Redesigning a nanobody against a bacterial DUF2958 protein

The target is a bacterial DUF2958 domain-containing protein.

Target sequence: MKLLTEDLKKSLPSLDEMRDDPDPMVHAKFFTPDAHWTWYIVAFDGKDIFHGFVDGDFPEAGDFALSELESIRGPLGLKVERDKYFVPKPLSKIRSEVYRNRGWKR

Starting nanobody, numbered sequentially along the chain: EVQLVESGGGLVQPGGSLTLSCAASGFTISTYSMAWYRQAPGKKRELVAGISKDGNPMYMDSVKGRFTISRDNAKNSVYLQMNSLRAEDTAVYYCAARKLESIELKYWGQGTLVTVSS

Predicted starting complex, target first:
């Protein structure tokens, strides 16, 4: 499965365009089908670097490489996939959902 | 030659306090997310607390309010202040470094034993 489609590439702002946006849109969701890692995609530098929000062992925003995501193999040898049914939404909503699921459970 | 070395473990009574330290060498922690994990006998290793490269902490519910994670990039070190310790906190504690595009820990230490017993 291709992570960065042409349609996604066209929709993604540059890192500079998003630098001062207090609540950017999340345009895509990449996930590990055989692990618990999710990458929420906000921006792309046009070459290899995404900016986004990552829900792995703990939630964190930052930059990460497309080429490194494409190299990931989970415990069953599965690749990272793109959620074809993801509907773009503000990062603030994604952050709230992720923190609720992790920080409010006992 | 990359190393993470934990220290500060020991025997402590319930309700007591310990400070764990993690010194990194062979790499700079400033660009890594850092975390503490623990493993009790017969159990899987579990996350305890994490701290982003920008200093934003996160805690598992079982330790929130009792444990404090911090980092000192100038000293290339990470700390875990443990207060109000309970018997269920008994475990080997591991310091680890992680990148955002990796589902496995990049580097981790040998661990330091914490025993909470009356």
């Amino acid at each position: 499965m291709k992570l960065l489609t042409e349609d996604l590439k066209k929709s993604l702002p540059s890192l500079d365009e998003m630098r001062d946006d207090p609540d950017p849109m999340v345009h895509a969701k990449f996930f590990t089908p055989d692990a618990h890692w999710t990458w929420y995609i906000v921006a792309f530098d046009g070459k290899d670097i995404f900016h986004g929000f990552v829900d792995g062992d703990f939630p964190e925003a930052g930059d990460f490489a497309l080429s490194e995501l494409e190299s990931i193999r989970g415990p069953l040898g599965l690749k990272v996939e793109r959620d074809k049914y993801f509907v773009p939404k503000p990062l603030s909503k994604i952050r709230s959902e992720v923190y609720r699921n992790r920080g409010w459970k006992r | 030659e990359v190393q993470l070395v934990e220290s500060g473990g020991g025997l402590v009574q319930p309700g007591g306090s310990l400070t764990l330290s993690c010194a990194a060498s062979g790499f700079t922690i400033s660009t890594y997310s850092m975390a503490w994990y623990r493993q009790a006998p017969g159990k899987k290793r579990e996350l305890v607390a994490g701290i982003s490269k920008d200093g934003n902490p996160m805690y598992m519910d079982s330790v929130k309010g009792r444990f404090t994670i911090s980092r000192d990039n100038a000293k290339n070190s990470v700390y875990l202040q443990m207060n109000s310790l309970r018997a269920e906190d008994t475990a080997v504690y591991y310091c680890a470094a992680r990148k955002l595009e990796s589902i496995e820990l990049k580097y981790w230490g040998q661990g330091t034993l914490v025993t909470v017993s009356s």

All structures and binding outcomes here are predicted by computer, and none has been measured.

Trial 1 makes two changes to the nanobody, Ser33Tyr in CDR1 and Ser102Tyr in CDR3, and the variant is predicted to bind worse than the starting design. Ser33 forms a hydrogen bond to the target's Glu60, while Ser102 only grazes the target's Trp37. The variant cannot be placed reliably on the target, so its contacts are unknown. An aromatic ring may fit poorly beside Glu60, but either change could be responsible. The starting design remains the running best.

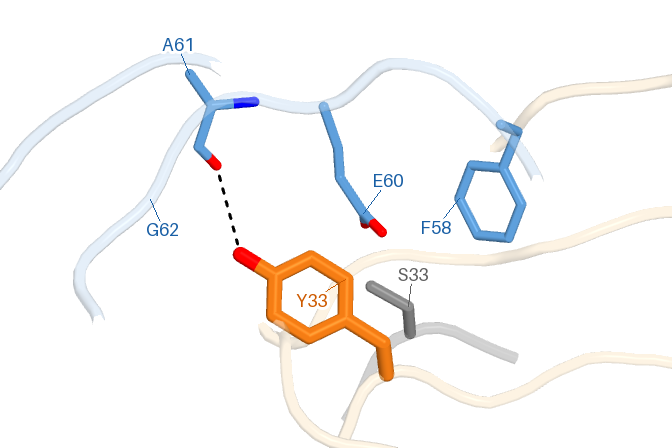
Ser33Tyr, with the old side chain in gray, the new one in orange, and the target's Phe58, Glu60, Ala61 and Gly62 in blue. Each close-up shows one of several predicted models, with close polar atoms joined by dashes; the discussion ignores those that don't recur across predictions.

Trial 2 tries Ser33Glu, which comes out behind in the prediction and is dropped. The hydroxyl that bonds to the target's Glu60 gives way to a carboxylate. No dependable model of the complex emerges, but repulsion between two neighboring acids is a likely cause.

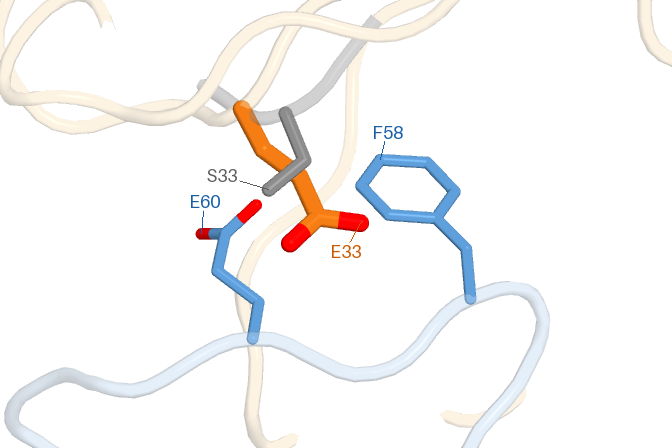
Ser33Glu beside the target's Phe58 and Glu60.

In trial 3, Ser33His is paired with Arg98His in CDR3, and the result is expected to be a weaker binder than the running best. Arg98 lies against the target's Trp37 and forms a salt bridge with its Asp57. Histidine is shorter and mostly uncharged, so it would struggle to keep that bridge, and the bond from Ser33 is at risk too. With the binding geometry uncertain, the two effects cannot be separated. Neither change is kept.

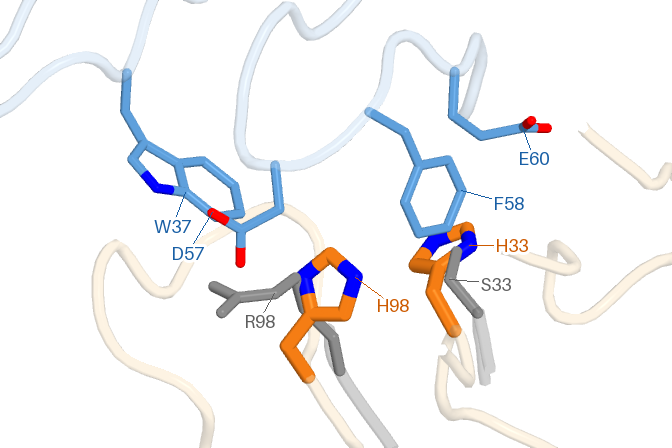
Arg98His and Ser33His with the target's Trp37, Asp57, Phe58 and Glu60.

Trial 4 introduces Ser33Lys, and predicted binding is about the same. Lysine replaces the hydrogen bond to the target's Glu60 with a salt bridge and rests against both that residue and the target's Phe58. A longer side chain can therefore fit here, perhaps provided it is flexible and complements the acid. The exchange brings no clear gain, so Ser33 stays.

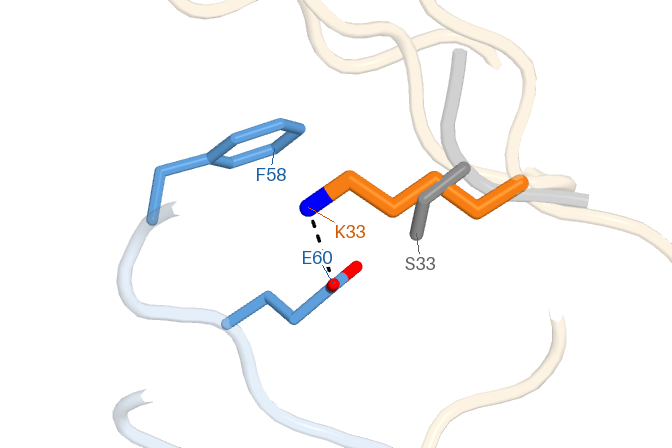
Ser33Lys beside the target's Phe58 and Glu60.

Trial 5 puts Gly50Ile into CDR2, giving a design that is predicted to bind worse. Gly50 makes only marginal contact with the target's Phe58, and the isoleucine variant has no trustworthy placement. A branched side chain may crowd the space near that ring or disturb the nanobody itself. Glycine is retained.

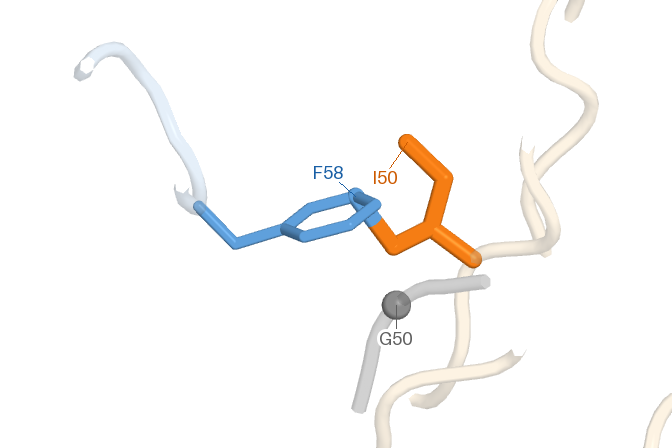
Gly50Ile near the target's Phe58.

Trial 6 combines Arg98Leu with Ser102Ile, and the pair falls behind the running best in the prediction. Leucine could in principle lie against the target's Trp37, but it cannot reproduce arginine's salt bridge to the target's Asp57. As in trial 3, losing that charge is a plausible cause, although the second change and the lack of a reliable structure leave this unproven. Both changes are discarded.

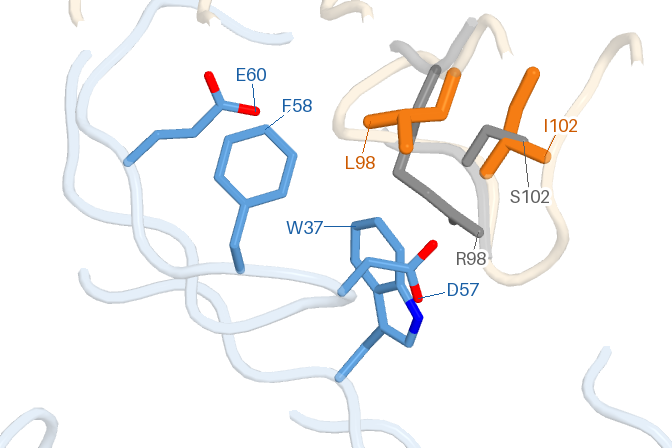
Arg98Leu and Ser102Ile with the target's Trp37, Asp57, Phe58 and Glu60.

With Ile51Leu in CDR2, trial 7 comes out level in the prediction. Both side chains are hydrophobic, and neither residue has much contact with the target's Phe58. Elsewhere, the nanobody's Lys64 now meets the target's Lys105, to no evident benefit. The running best is unchanged.

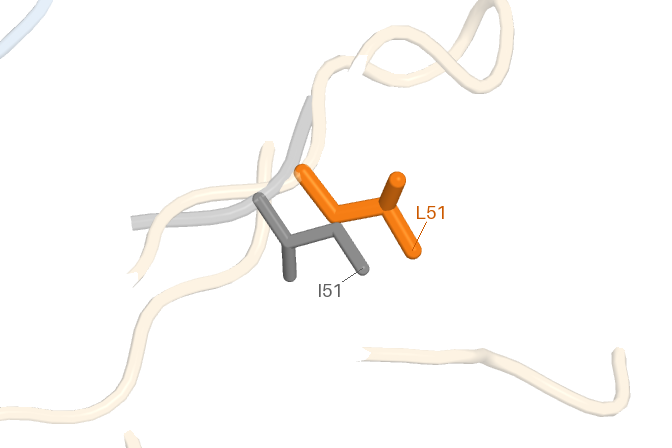
Ile51Leu, with no target residue near enough to be drawn.

Trial 8 makes Ser33Lys and Ile51Lys together, and this variant is expected to be a weaker binder. Its contacts cannot be assigned with confidence. Since Ser33Lys alone is tolerated, suspicion falls on Ile51Lys or on the combination. Ile51 hardly engages the target, and this position usually faces the nanobody's own core, where a charge would be costly. The pair is not carried forward.

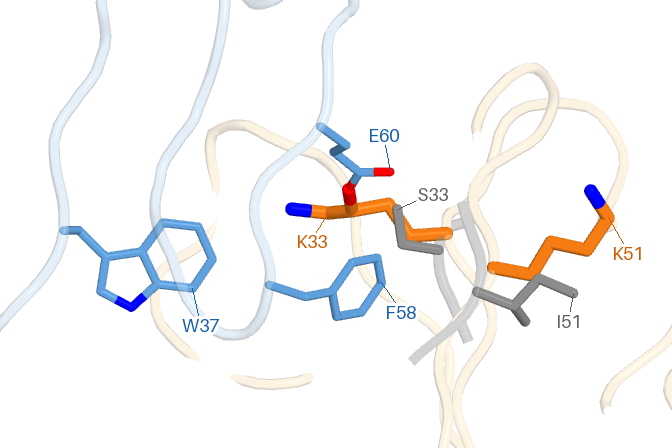
Ser33Lys and Ile51Lys with the target's Trp37, Phe58 and Glu60.

Trial 9 tests Leu100Ser in CDR3, which is predicted to bind worse. Leu100 nestles among the target's Val54, Glu60, Gly62 and Phe64, while its backbone forms a hydrogen bond to the target's Trp39. Serine has the same backbone but little nonpolar surface, and the variant finds no convincing fit. The leucine side chain is probably needed to fill this patch, and it stays.

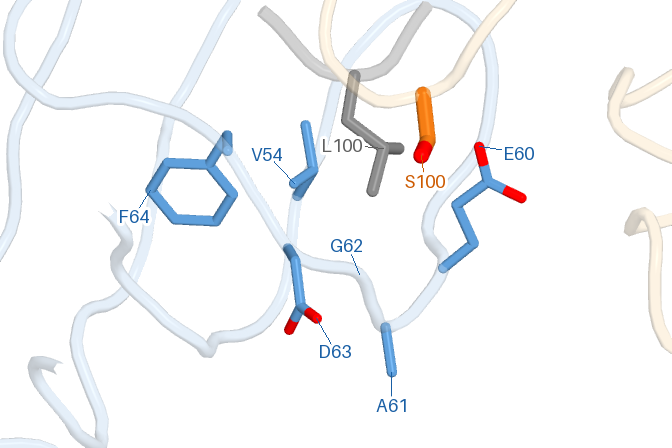
Leu100Ser among the target's Val54, Glu60, Gly62 and Phe64.

In trial 10, Gly50Ala accompanies Ile103Thr in CDR3, and the design comes out behind in the prediction. Ile103 sits against a hydrophobic cluster formed by the target's Trp37, Trp39 and Ile72, which a smaller, polar threonine should suit less well. Alanine also adds bulk where glycine skims the target's Phe58. The modelled complex is too uncertain to show which matters more, and both changes are dropped.

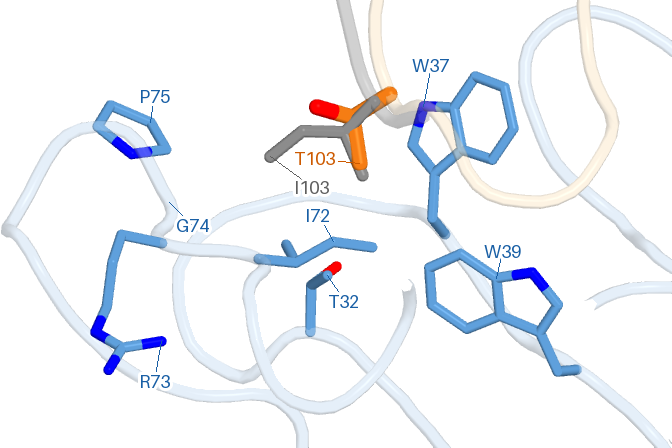
Ile103Thr with target residues including Thr32, Trp37, Trp39 and Ile72.

Trial 11 makes the change Ile51Val, and the variant is expected to bind about as well as the running best. Valine, like isoleucine, stays at the fringe of the target's Phe58. This fits the idea that position 51 accepts various aliphatic side chains while contributing little directly. The change is not adopted here.

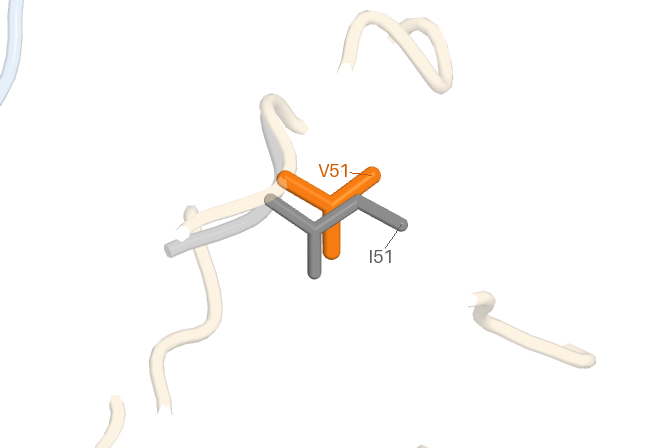
Ile51Val, with no target residue within drawing range.

Trial 12 introduces Leu100Tyr, and the prediction is for a weaker binder. Leucine's contacts around the target's Val54 and Phe64 give way to an arrangement too uncertain to interpret. Taken with the serine result, this suggests a site selective for size and shape, which serine underfills and a rigid, hydroxyl-tipped ring overfills. Leu100 is kept.

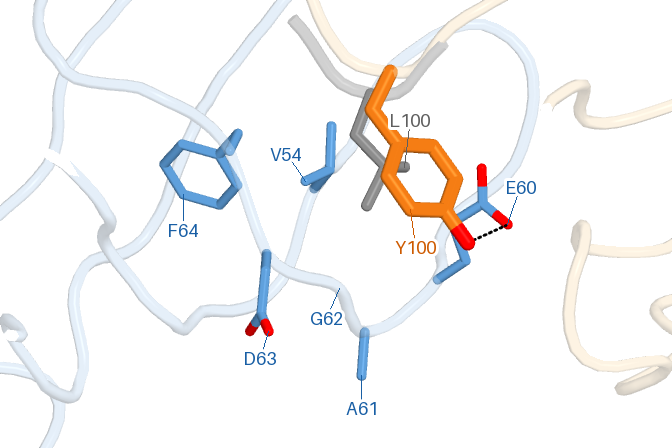
Leu100Tyr among the target's Val54, Glu60, Gly62 and Phe64.

Lys99Arg in CDR3 is the change in trial 13, and it leaves predicted binding essentially unchanged. Both residues are positive, and both merely brush the target's Trp37. The nanobody's Lys64 gains contact with the target's Lys105 and a hydrogen bond to the backbone of its Arg106, a reminder that extra contacts need not make a better design. The starting sequence is still the running best.

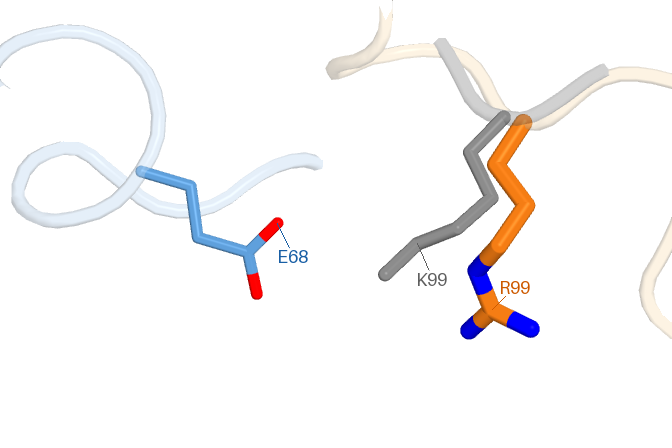
Lys99Arg with the target's Glu68.

Trial 14 tries Ser102Asp, which comes out ahead in the prediction. Aspartate has as little contact with the target's Trp37 as serine does, so direct contacts do not explain the gain. Elsewhere, the nanobody's Glu101 no longer sits close to the like charge of the target's Glu68, and the nanobody's Lys64 bonds to the backbone of the target's Lys105. A small shift of the loop may be easing repulsion. This variant becomes the running best.

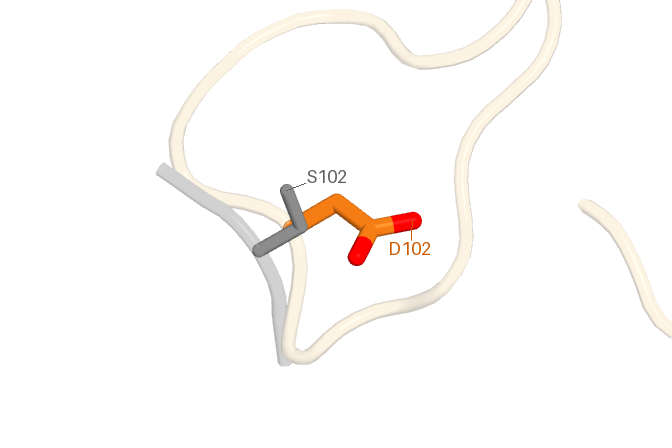
Ser102Asp, with no target residue near enough to be drawn.

Trial 15 adds Ser33His to that design, and the result is predicted to bind far worse. Serine's hydrogen bond to the target's Glu60 has no identifiable replacement, because the variant yields no reliable complex. This time histidine is the only change. Since lysine is tolerated here, length alone seems an unlikely cause. More probably, a stiff, mostly neutral ring cannot adjust to the acid as a flexible cation can. Ser33 remains.

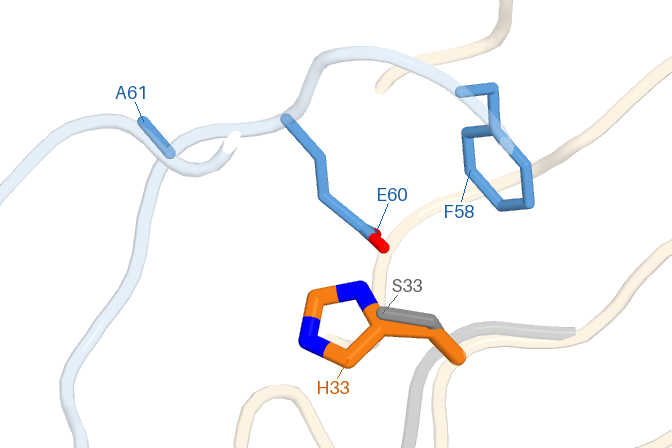
Ser33His beside the target's Phe58, Glu60 and Ala61.

Trial 16 makes Ser52Gly in CDR2, and the design is expected to be a stronger binder than the running best. Ser52 lies against the target's Glu60, whereas glycine only lightly touches that residue and the target's Phe58. Meanwhile, the nanobody's Ile103 gains contact with the target's Thr32. Removing the side chain may give Glu60 room or let the loop settle differently. Gly52 joins Asp102 in the running best.

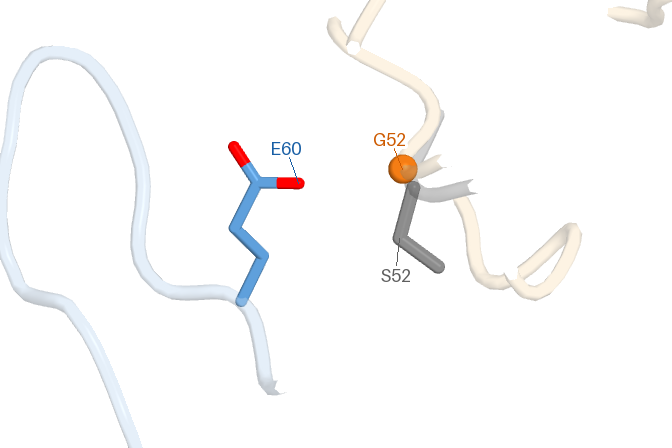
Ser52Gly beside the target's Glu60.

Trial 17 pairs Ile51Val with Met58His, both in CDR2, and the variant is predicted to bind better. In the running best, the nanobody's Met58 contacts the target's Phe58, Pro59, Tyr99 and Trp104. Histidine keeps all of these except Tyr99, while position 51 remains peripheral. A flat ring may suit these aromatic and proline surfaces, and the neutral result for Ile51Val in trial 11 points toward histidine. That test used an earlier design, however, so the credit stays with the pair. Both changes are kept.

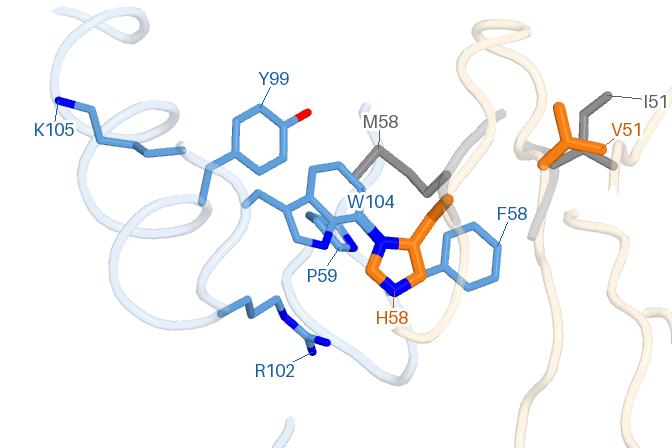
Met58His and Ile51Val with target residues including Phe58, Pro59, Tyr99 and Trp104.

The best design overall carries Ile51Val, Ser52Gly, Met58His and Ser102Asp. It is predicted to bind far better than the starting nanobody, and its interface is modelled with confidence.

Final sequence: EVQLVESGGGLVQPGGSLTLSCAASGFTISTYSMAWYRQAPGKKRELVAGVGKDGNPHYMDSVKGRFTISRDNAKNSVYLQMNSLRAEDTAVYYCAARKLEDIELKYWGQGTLVTVSS

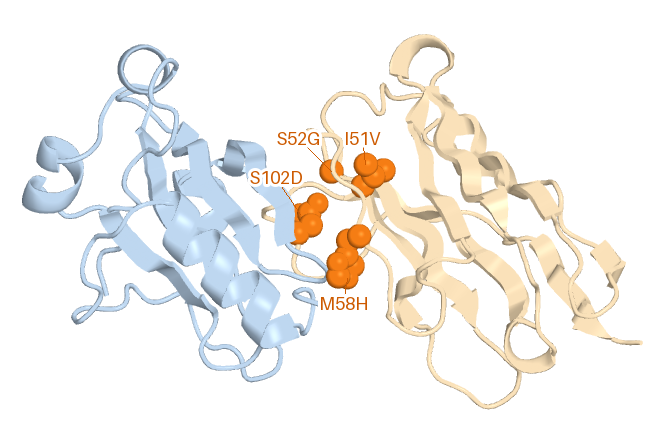
The whole final complex, with the target in pale blue, the nanobody in pale orange, and side chains that differ from the start as orange spheres.

Against this target, the predictions favor a binder that covers hydrophobic patches and offers polar partners to the acids beside them. In CDR3, that means leucine at 100 against the target's Val54 and Phe64, and isoleucine at 103 against its Thr32, Trp37, Trp39 and Ile72. Between them, the nanobody's Glu101 bonds to the backbone of the target's Ala65. The target's Asp57 is met by the nanobody's Arg98 and Tyr37, and its Glu60 by serine at 33, where lysine does about as well. The case for Arg98 and Ile103 rests on their contacts and on paired changes only.

Around the target's Phe58, the favored design supplies Leu47 and His58, with glycines at 50 and 52 and an aliphatic residue at 51, while its Asp54 bonds to the backbone of the target's Ala61. Aspartate is preferred to serine at binder position 102, apparently for indirect reasons. The predictions argue against an acid or a ring at 33, bulk at 50, a positive charge at 51, and a small polar or large aromatic side chain at 100. More tentatively, they discourage removing the charge at 98 or making 103 polar. The predicted gains come from adjusting residues around the main CDR3 contacts while leaving those anchors in place.